# Designing a nanobody against a Ruminococcus metal-binding protein

A methionine, set just ahead of a cysteine pair typical of metal-binding loops, marks the site in question. The target is a heavy metal-binding family protein from Ruminococcus, or possibly one domain of it.

Target sequence: MVKMTLGVEGMMCPHCEAHVNEDISKAFKVESVVSDHDANTTVVVAEAAISEGELKKVIDEAGYKLVSYACENA

Starting nanobody: QVQLVESGGGLVQAGGSLRLSCAASGFTSNPYIDYWYRQAPGKEREWVAAIIYRRGYIEYADSVKGRFTISRDNAKNTVYLQMNSLKPEDTAVYYCYVFSGSNYWGQGTQVTVSA

The predicted pose of the binder on its target:
Amino acid sequence: MVKMTLGVEGMMCPHCEAHVNEDISKAFKVESVVSDHDANTTVVVAEAAISEGELKKVIDEAGYKLVSYACENA
Amino acid sequence: QVQLVESGGGLVQAGGSLRLSCAASGFTSNPYIDYWYRQAPGKEREWVAAIIYRRGYIEYADSVKGRFTISRDNAKNTVYLQMNSLKPEDTAVYYCYVFSGSNYWGQGTQVTVSA
């Protein structure tokens, strides 16, 4: 399993978390996605790494901004 | 030169209505995410409503759902908050906030609801 920790700006309401989670789950095969608008984070767990560029496209299209990316084995 | 200017605040009796406007200028792209926040004296700023144009999402805080309506006029680059059935607890400074690659806040407009 791979854990990707994303810094995401623009999530300023509780429902924004659900929208980001939905968009990522729709675009990629993931084990879990958890967004936190207070911490400005989205944590994605998947069998294989998803590139920063692919995640950036999804985040940008949702109307938010990807500001950091860290990938580690989980 | 991004500017956000709120207007439409004022004094109203409980049960009354007000319509707030947030006029945006200086943005180069449309759509973006529009939010309304409010802050009562001595309290933290709280989210009220959001319109996420690109995704077609409209969301409200539970405390205002069914009473407030957010809308947007893309031609005027203006977001509105229609506030109906106002209560004294709605008294606050109302801020528009825009996310479009960066964070932008307006100066606020005062809404006072008397019993």

Every structure and verdict on binding here comes from computation, not experiment. Numbering runs sequentially along each chain, without an antibody scheme, and residues belong to the binder unless assigned to the target. Each trial mutates the working design, the best so far, and is compared with it. The starting nanobody has no reliable placement on the target.

## Trial 1: What comes of aspartate in place of Arg54 and glutamine in place of Phe99?

Result: The variant is inferior by the score. CDR2 reverses a charge and CDR3 loses a ring, but neither design docks reliably, so contacts offer no explanation.

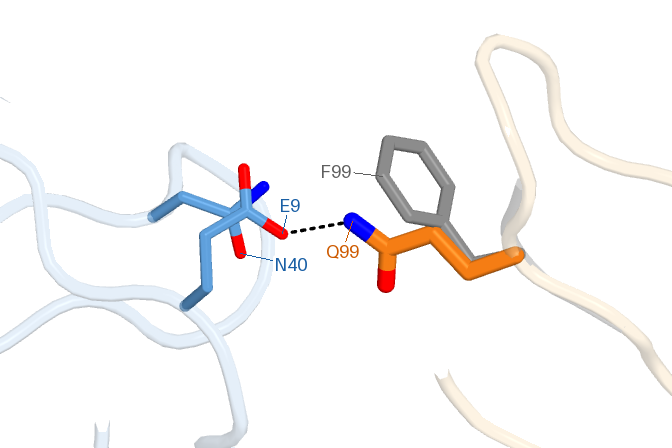
Glutamine in place of Phe99 near target Glu9 and Asn40, with the old binder overlaid on the new pose (old side chain gray, new orange, target blue). Throughout, dashed lines are the polar contacts of just the one model drawn; the text follows the consensus of the predictions, so the two can differ.

## Trial 2: What about aspartate in place of Ile52 and arginine in place of Tyr57?

Result: By the score, this pair is inferior. With two new charges in CDR2, placement stays uncertain and the cause unknown.

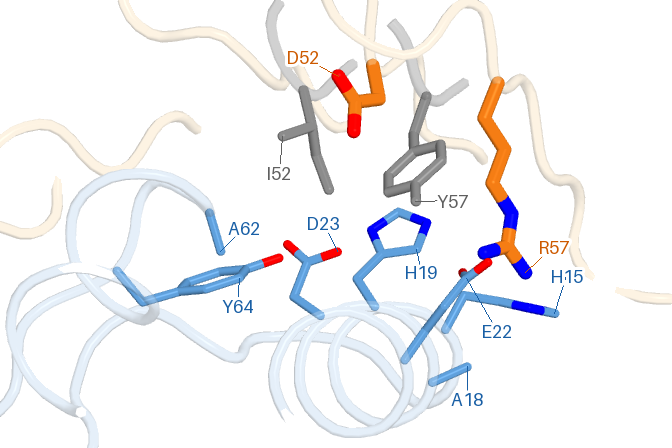
Mutations to Asp52 and Arg57, with target His19, Glu22 and Asp23.

## Trial 3: How do valine in place of Tyr35 and glutamine in place of both Tyr97 and Gly101 fare?

Result: They are inferior by the score. CDR1 and CDR3 each give up an aromatic ring, and again there are no dependable contacts to interpret.

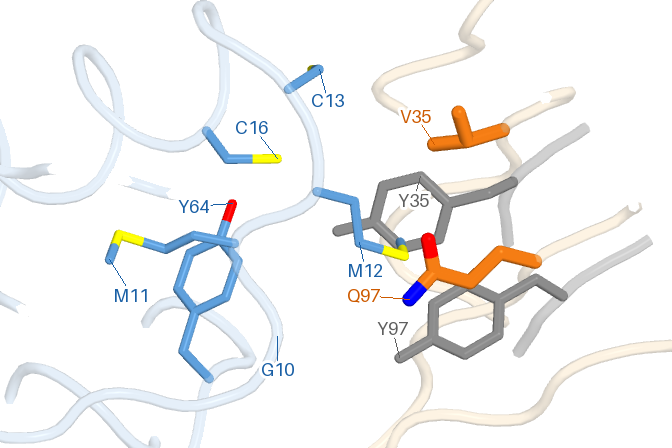
Mutations to Val35 and Gln97, with target Met12, Cys13 and Cys16.

## Trial 4: What follows from arginine in place of Tyr32 and aspartate in place of Gly101?

Result: Far superior by the score, this becomes the working design. A well-defined complex appears, in which Arg32 of CDR1 forms a salt bridge with target Asp60 and a hydrogen bond to the backbone of target Tyr64. Asp101 in CDR3 only grazes target Lys65. Arginine's charge pairing seems the likelier cause, though neither mutation is tested alone.

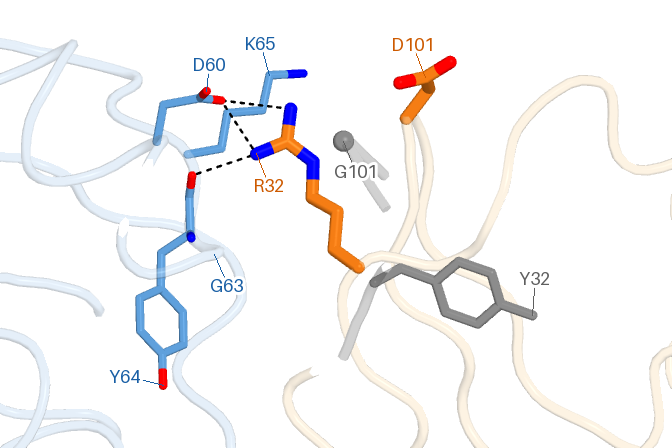
Mutations to Arg32 and Asp101, with target Asp60, Tyr64 and Lys65.

## Trial 5: What about tyrosine in place of Ile52, serine in place of Arg54 and phenylalanine in place of Tyr97?

Result: The trio is inferior by the score. Tyr52 lies against target His19 and Tyr64, which isoleucine only brushes, and hydrogen-bonds to the latter. Phe97 still meets target Met12. However, Ser54 abandons arginine's bonds to target Asp60, and Glu59 stops packing against target His19. These losses may outweigh the gains.

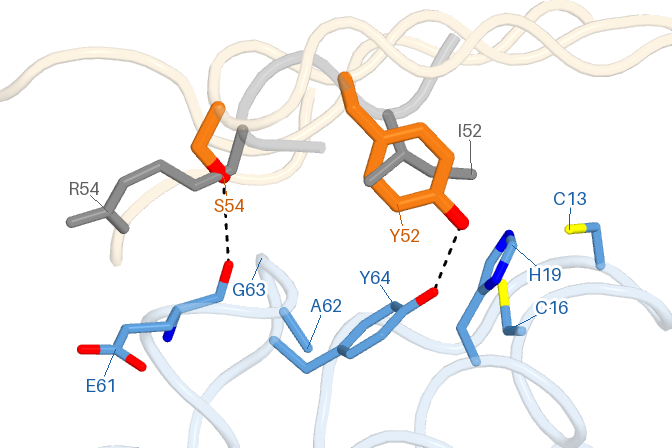
Mutations to Tyr52 and Ser54, with target His19, Glu61 and Tyr64.

## Trial 6: What happens with tryptophan in place of Tyr35 and valine in place of Phe99?

Result: The variant is far inferior by the score and loses its defined placement. In the working design, Tyr35 hydrogen-bonds to the backbone of target Gly10 and Met12 and rests against both cysteines, while Phe99 covers target Glu9, Gly10 and Tyr64. Tryptophan lacks the hydroxyl and valine the reach, so either could be responsible.

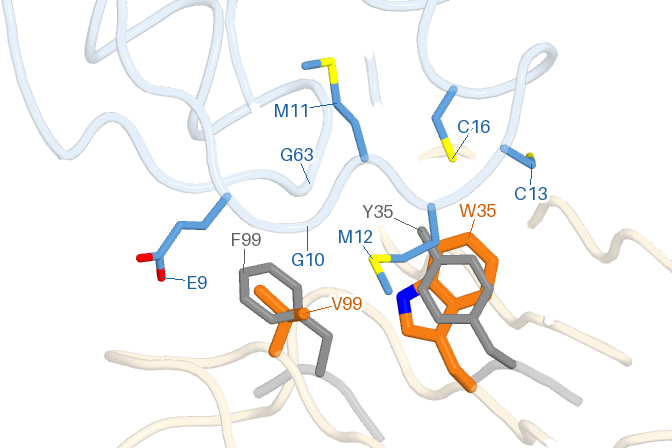
Mutations to Trp35 and Val99, with target Gly10, Met12 and Cys13.

## Trial 7: How do arginine in place of Ile52 and isoleucine in place of Phe99 compare?

Result: By the score they are far inferior, and docking becomes uncertain. A long, charged side chain may fit poorly at 52, or branched isoleucine may fail to replace the flat ring against target Tyr64.

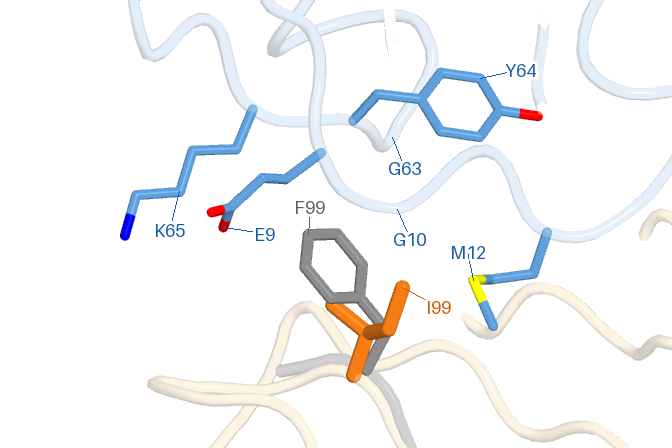
Isoleucine in place of Phe99, overlaid on the earlier pose, with target Glu9, Gly10 and Tyr64.

## Trial 8: What comes of histidine in place of Tyr35 and tyrosine in place of Phe99?

Result: This pair is far inferior by the score, with no trustworthy complex. Both positions stay aromatic, but histidine may fall short of the target backbone, and the added hydroxyl at 99 may lack room.

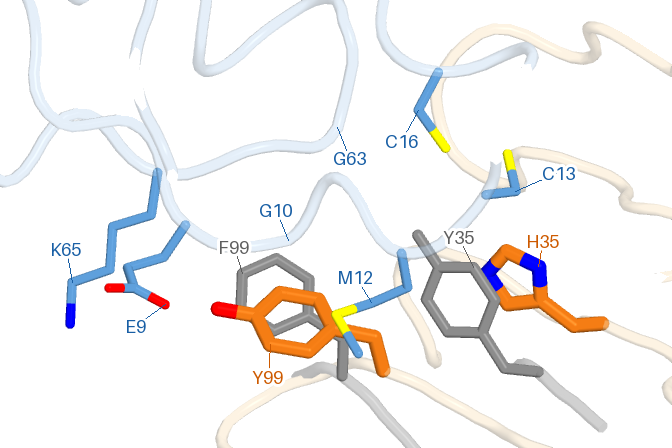
Mutations to His35 and Tyr99, with target Glu9, Gly10 and Met12.

## Trial 9: What about glutamine in place of Arg32, proline in place of Ile33 and asparagine in place of Tyr57?

Result: The combination is far inferior by the score and cannot be placed reliably. Neutral glutamine cannot keep the salt bridge to target Asp60, and proline may distort CDR1 where Ile33 meets target Tyr64. Losing Tyr57's ring beside target His19 cannot be judged separately.

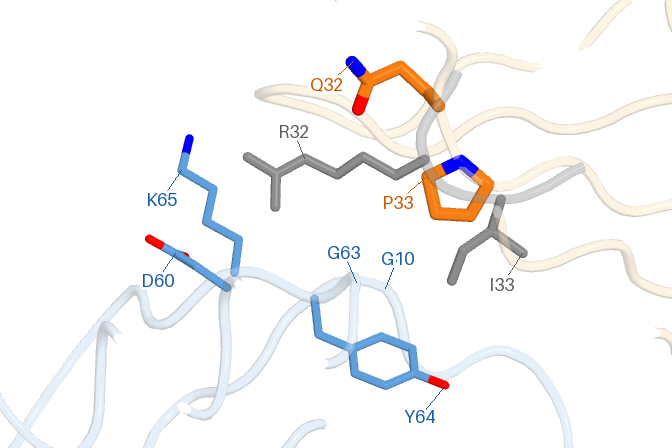
Mutations to Gln32 and Pro33, with target Asp60 and Tyr64.

## Trial 10: What follows from methionine in place of Ile52 and tyrosine in place of Arg54?

Result: The variant is superior by the score, and both mutations join the working design. Flexible Met52 settles against target His19, which isoleucine scarcely reaches. Tyr54 trades arginine's bonds to target Asp60 for packing against target Ala62 and Gly63, and Arg32 also gains contact with that glycine. A closer fit plausibly repays the lost salt bridge.

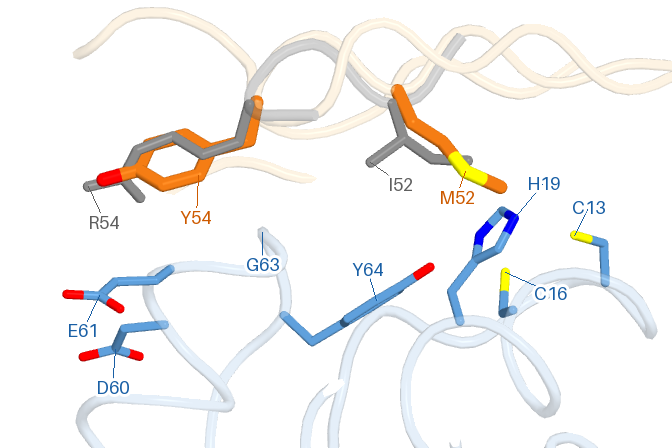
Mutations to Met52 and Tyr54, with target His19, Asp60 and Gly63.

## Trial 11: How do valine in place of Tyr54 and isoleucine in place of Tyr57 fare?

Result: They are about level by the score, so the working design stands. Val54 retains contact with target Gly63, and Ile57 with target His19. Arg55 gains packing against that histidine as Glu59 loses its hydrogen bond to it. Neither ring appears essential.

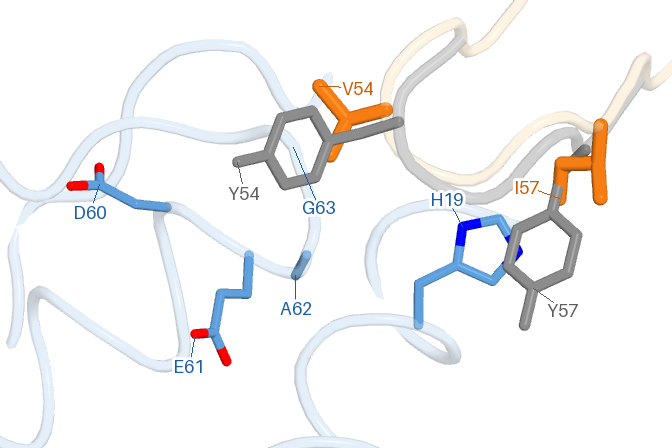
Mutations to Val54 and Ile57, with target His19 and Gly63.

## Trial 12: What happens with glutamine in place of both Tyr35 and Tyr54?

Result: Far inferior by the score, this variant has no settled placement. Since position 54 can do without its ring, suspicion falls on 35, where glutamine probably cannot match tyrosine's combined packing and hydrogen bonding on the target's metal-binding loop.

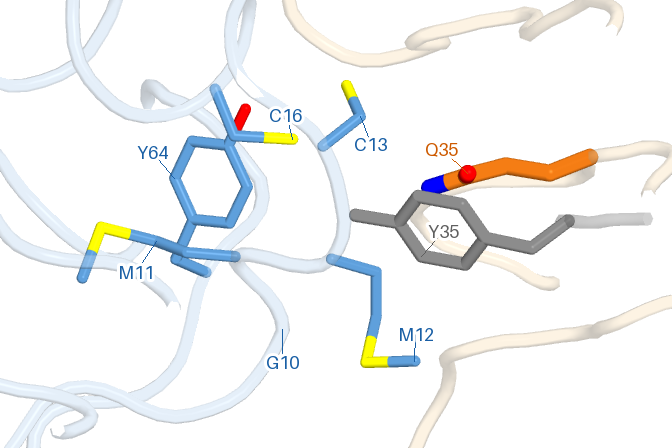
Glutamine in place of Tyr35, with target Gly10, Met12, Cys13 and Cys16.

## Trial 13: What about lysine in place of Tyr54, leucine in place of Tyr97 and tyrosine in place of Asn103?

Result: By the score this is roughly a tie, and nothing is carried forward. Where Asn103 of CDR3 only skims target Glu9, Tyr103 spreads across target Glu9, Gly10 and Met12, adding hydrogen bonds. Leu97 stays against that methionine. Lys54 leaves target Ala62 and Gly63 for Glu61, perhaps offsetting a gain in CDR3.

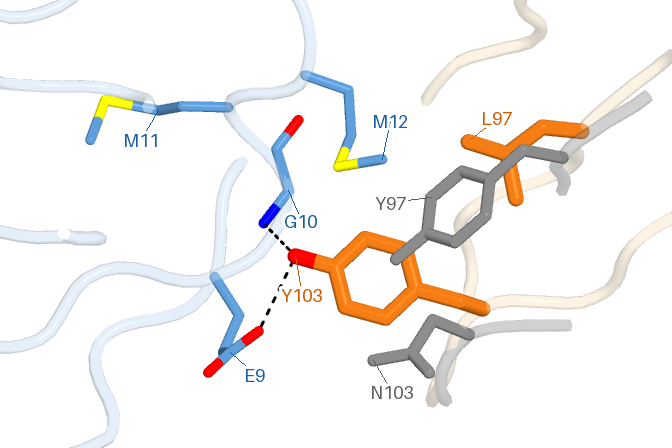
Mutations to Leu97 and Tyr103, with target Glu9, Gly10 and Met12.

## Trial 14: What comes of valine in place of Tyr54 and alanine in place of Glu59?

Result: The pair is far inferior by the score, and the complex becomes uncertain. Val54 is tolerated in trial 11, which points toward position 59 in CDR2. Glutamate there lies against target His15 and His19 and hydrogen-bonds to the latter, a bond alanine's methyl group cannot make.

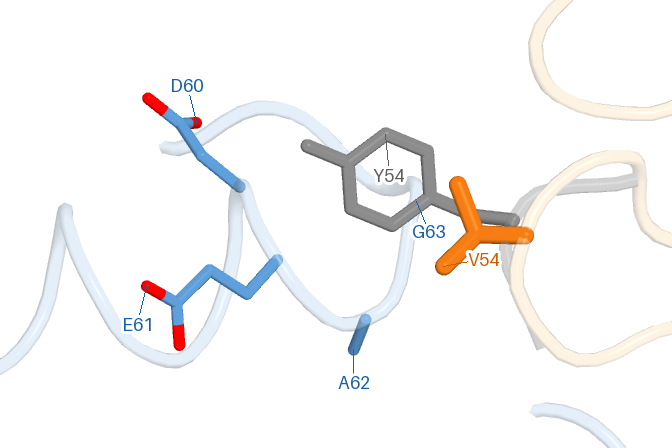
Valine in place of Tyr54, with target Ala62 and Gly63.

## Trial 15: How do lysine in place of Arg32 and histidine in place of Tyr57 compare?

Result: They are far inferior by the score. Lys32 keeps the charge yet loses the bonds to target Asp60 and Tyr64, suggesting that arginine's reach and forked tip matter. His57 trades packing for a hydrogen bond to target His19, while Arg55 loses contact with target Ala62.

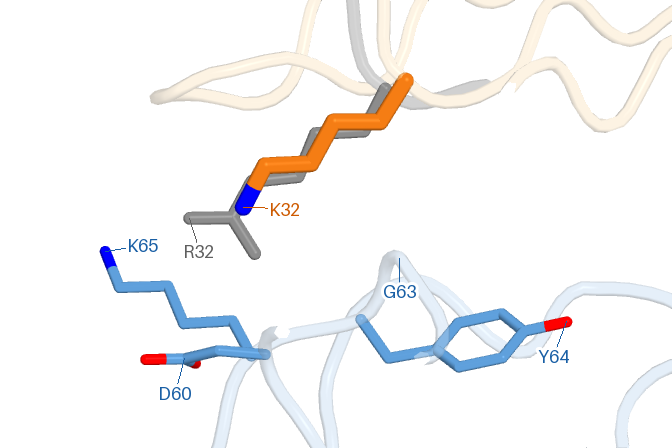
Lysine in place of Arg32, with target Asp60, Gly63 and Tyr64.

## Trial 16: What follows from aspartate in place of Met52, arginine in place of Tyr57 and glycine in place of Ser102?

Result: By the score, the variant is far inferior. Arg57 gains a salt bridge to target Asp23, but short, charged Asp52 no longer meets target His19. Arg32 also loses its bonds to target Asp60 and Tyr64, and Tyr35 its bond to target Met12, probably a greater cost. Position 102 makes no lasting contact either way.

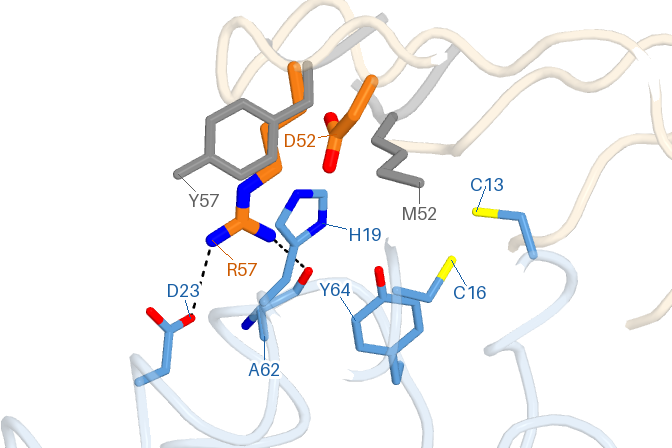
Mutations to Asp52 and Arg57, with target His19, Asp23 and Ala62.

## Trial 17: What happens with asparagine in place of Tyr57, leucine in place of Tyr97 and tyrosine in place of Asn103?

Result: This trio is far superior by the score and enters the working design. Tyr103 again covers target Glu9, Gly10 and Met12, bonding to the glycine's backbone, and Leu97 keeps its hydrophobic contact with the methionine. Asn57 stays against target His19, while Arg55 gains packing there and a salt bridge to target Glu22. Trial 13 shares both CDR3 mutations but only ties, so the difference lies in Asn57, perhaps making room for Arg55, in retaining Tyr54, or in both.

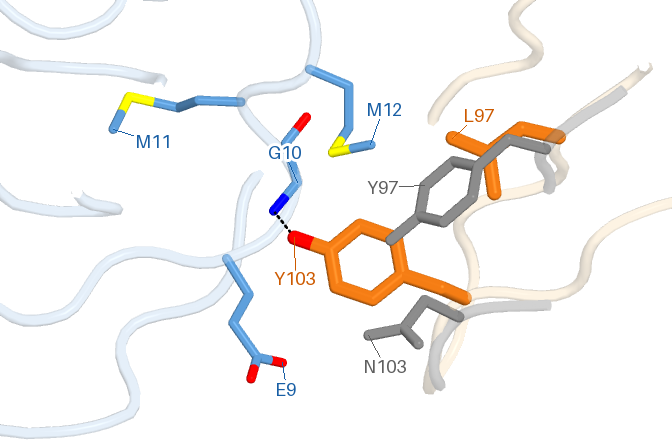
Mutations to Leu97 and Tyr103, with target Glu9 through Met12.

## What does this target want from a binder?

The best design overall comes from trial 17 and carries Arg32, Met52, Tyr54, Asn57, Leu97, Asp101 and Tyr103.

Final sequence: QVQLVESGGGLVQAGGSLRLSCAASGFTSNPRIDYWYRQAPGKEREWVAAIMYYRGNIEYADSVKGRFTISRDNAKNTVYLQMNSLKPEDTAVYYCLVFSDSYYWGQGTQVTVSA

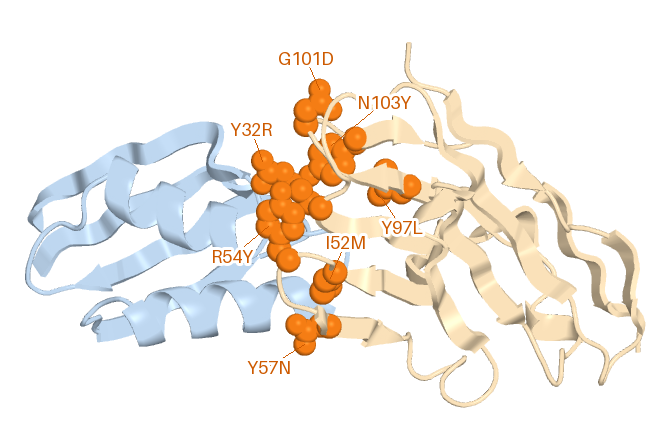
The final complex, with the target pale blue, the binder pale orange and mutated side chains as orange spheres.

The predictions favor aromatic and hydrophobic side chains around target Met12: Tyr35, Leu97, Tyr103 and framework Tyr37 and Trp105, with the tyrosines also bonding to the target backbone. Nearby, they favor Phe99 and Ile33 against target Tyr64, and arginine at 32 to link that residue's backbone with target Asp60.

Around target His19, the modelled preference is for flexible, nonpolar Met52, hydrogen-bonding Glu59, and Arg55 pairing with target Glu22 and Asp23. Positions 54 and 57 accept more variety.

The predictions argue against replacing Arg32, Tyr35, Glu59 or Phe99, or putting a charge at 52, although each warning rests on mutations made in combination.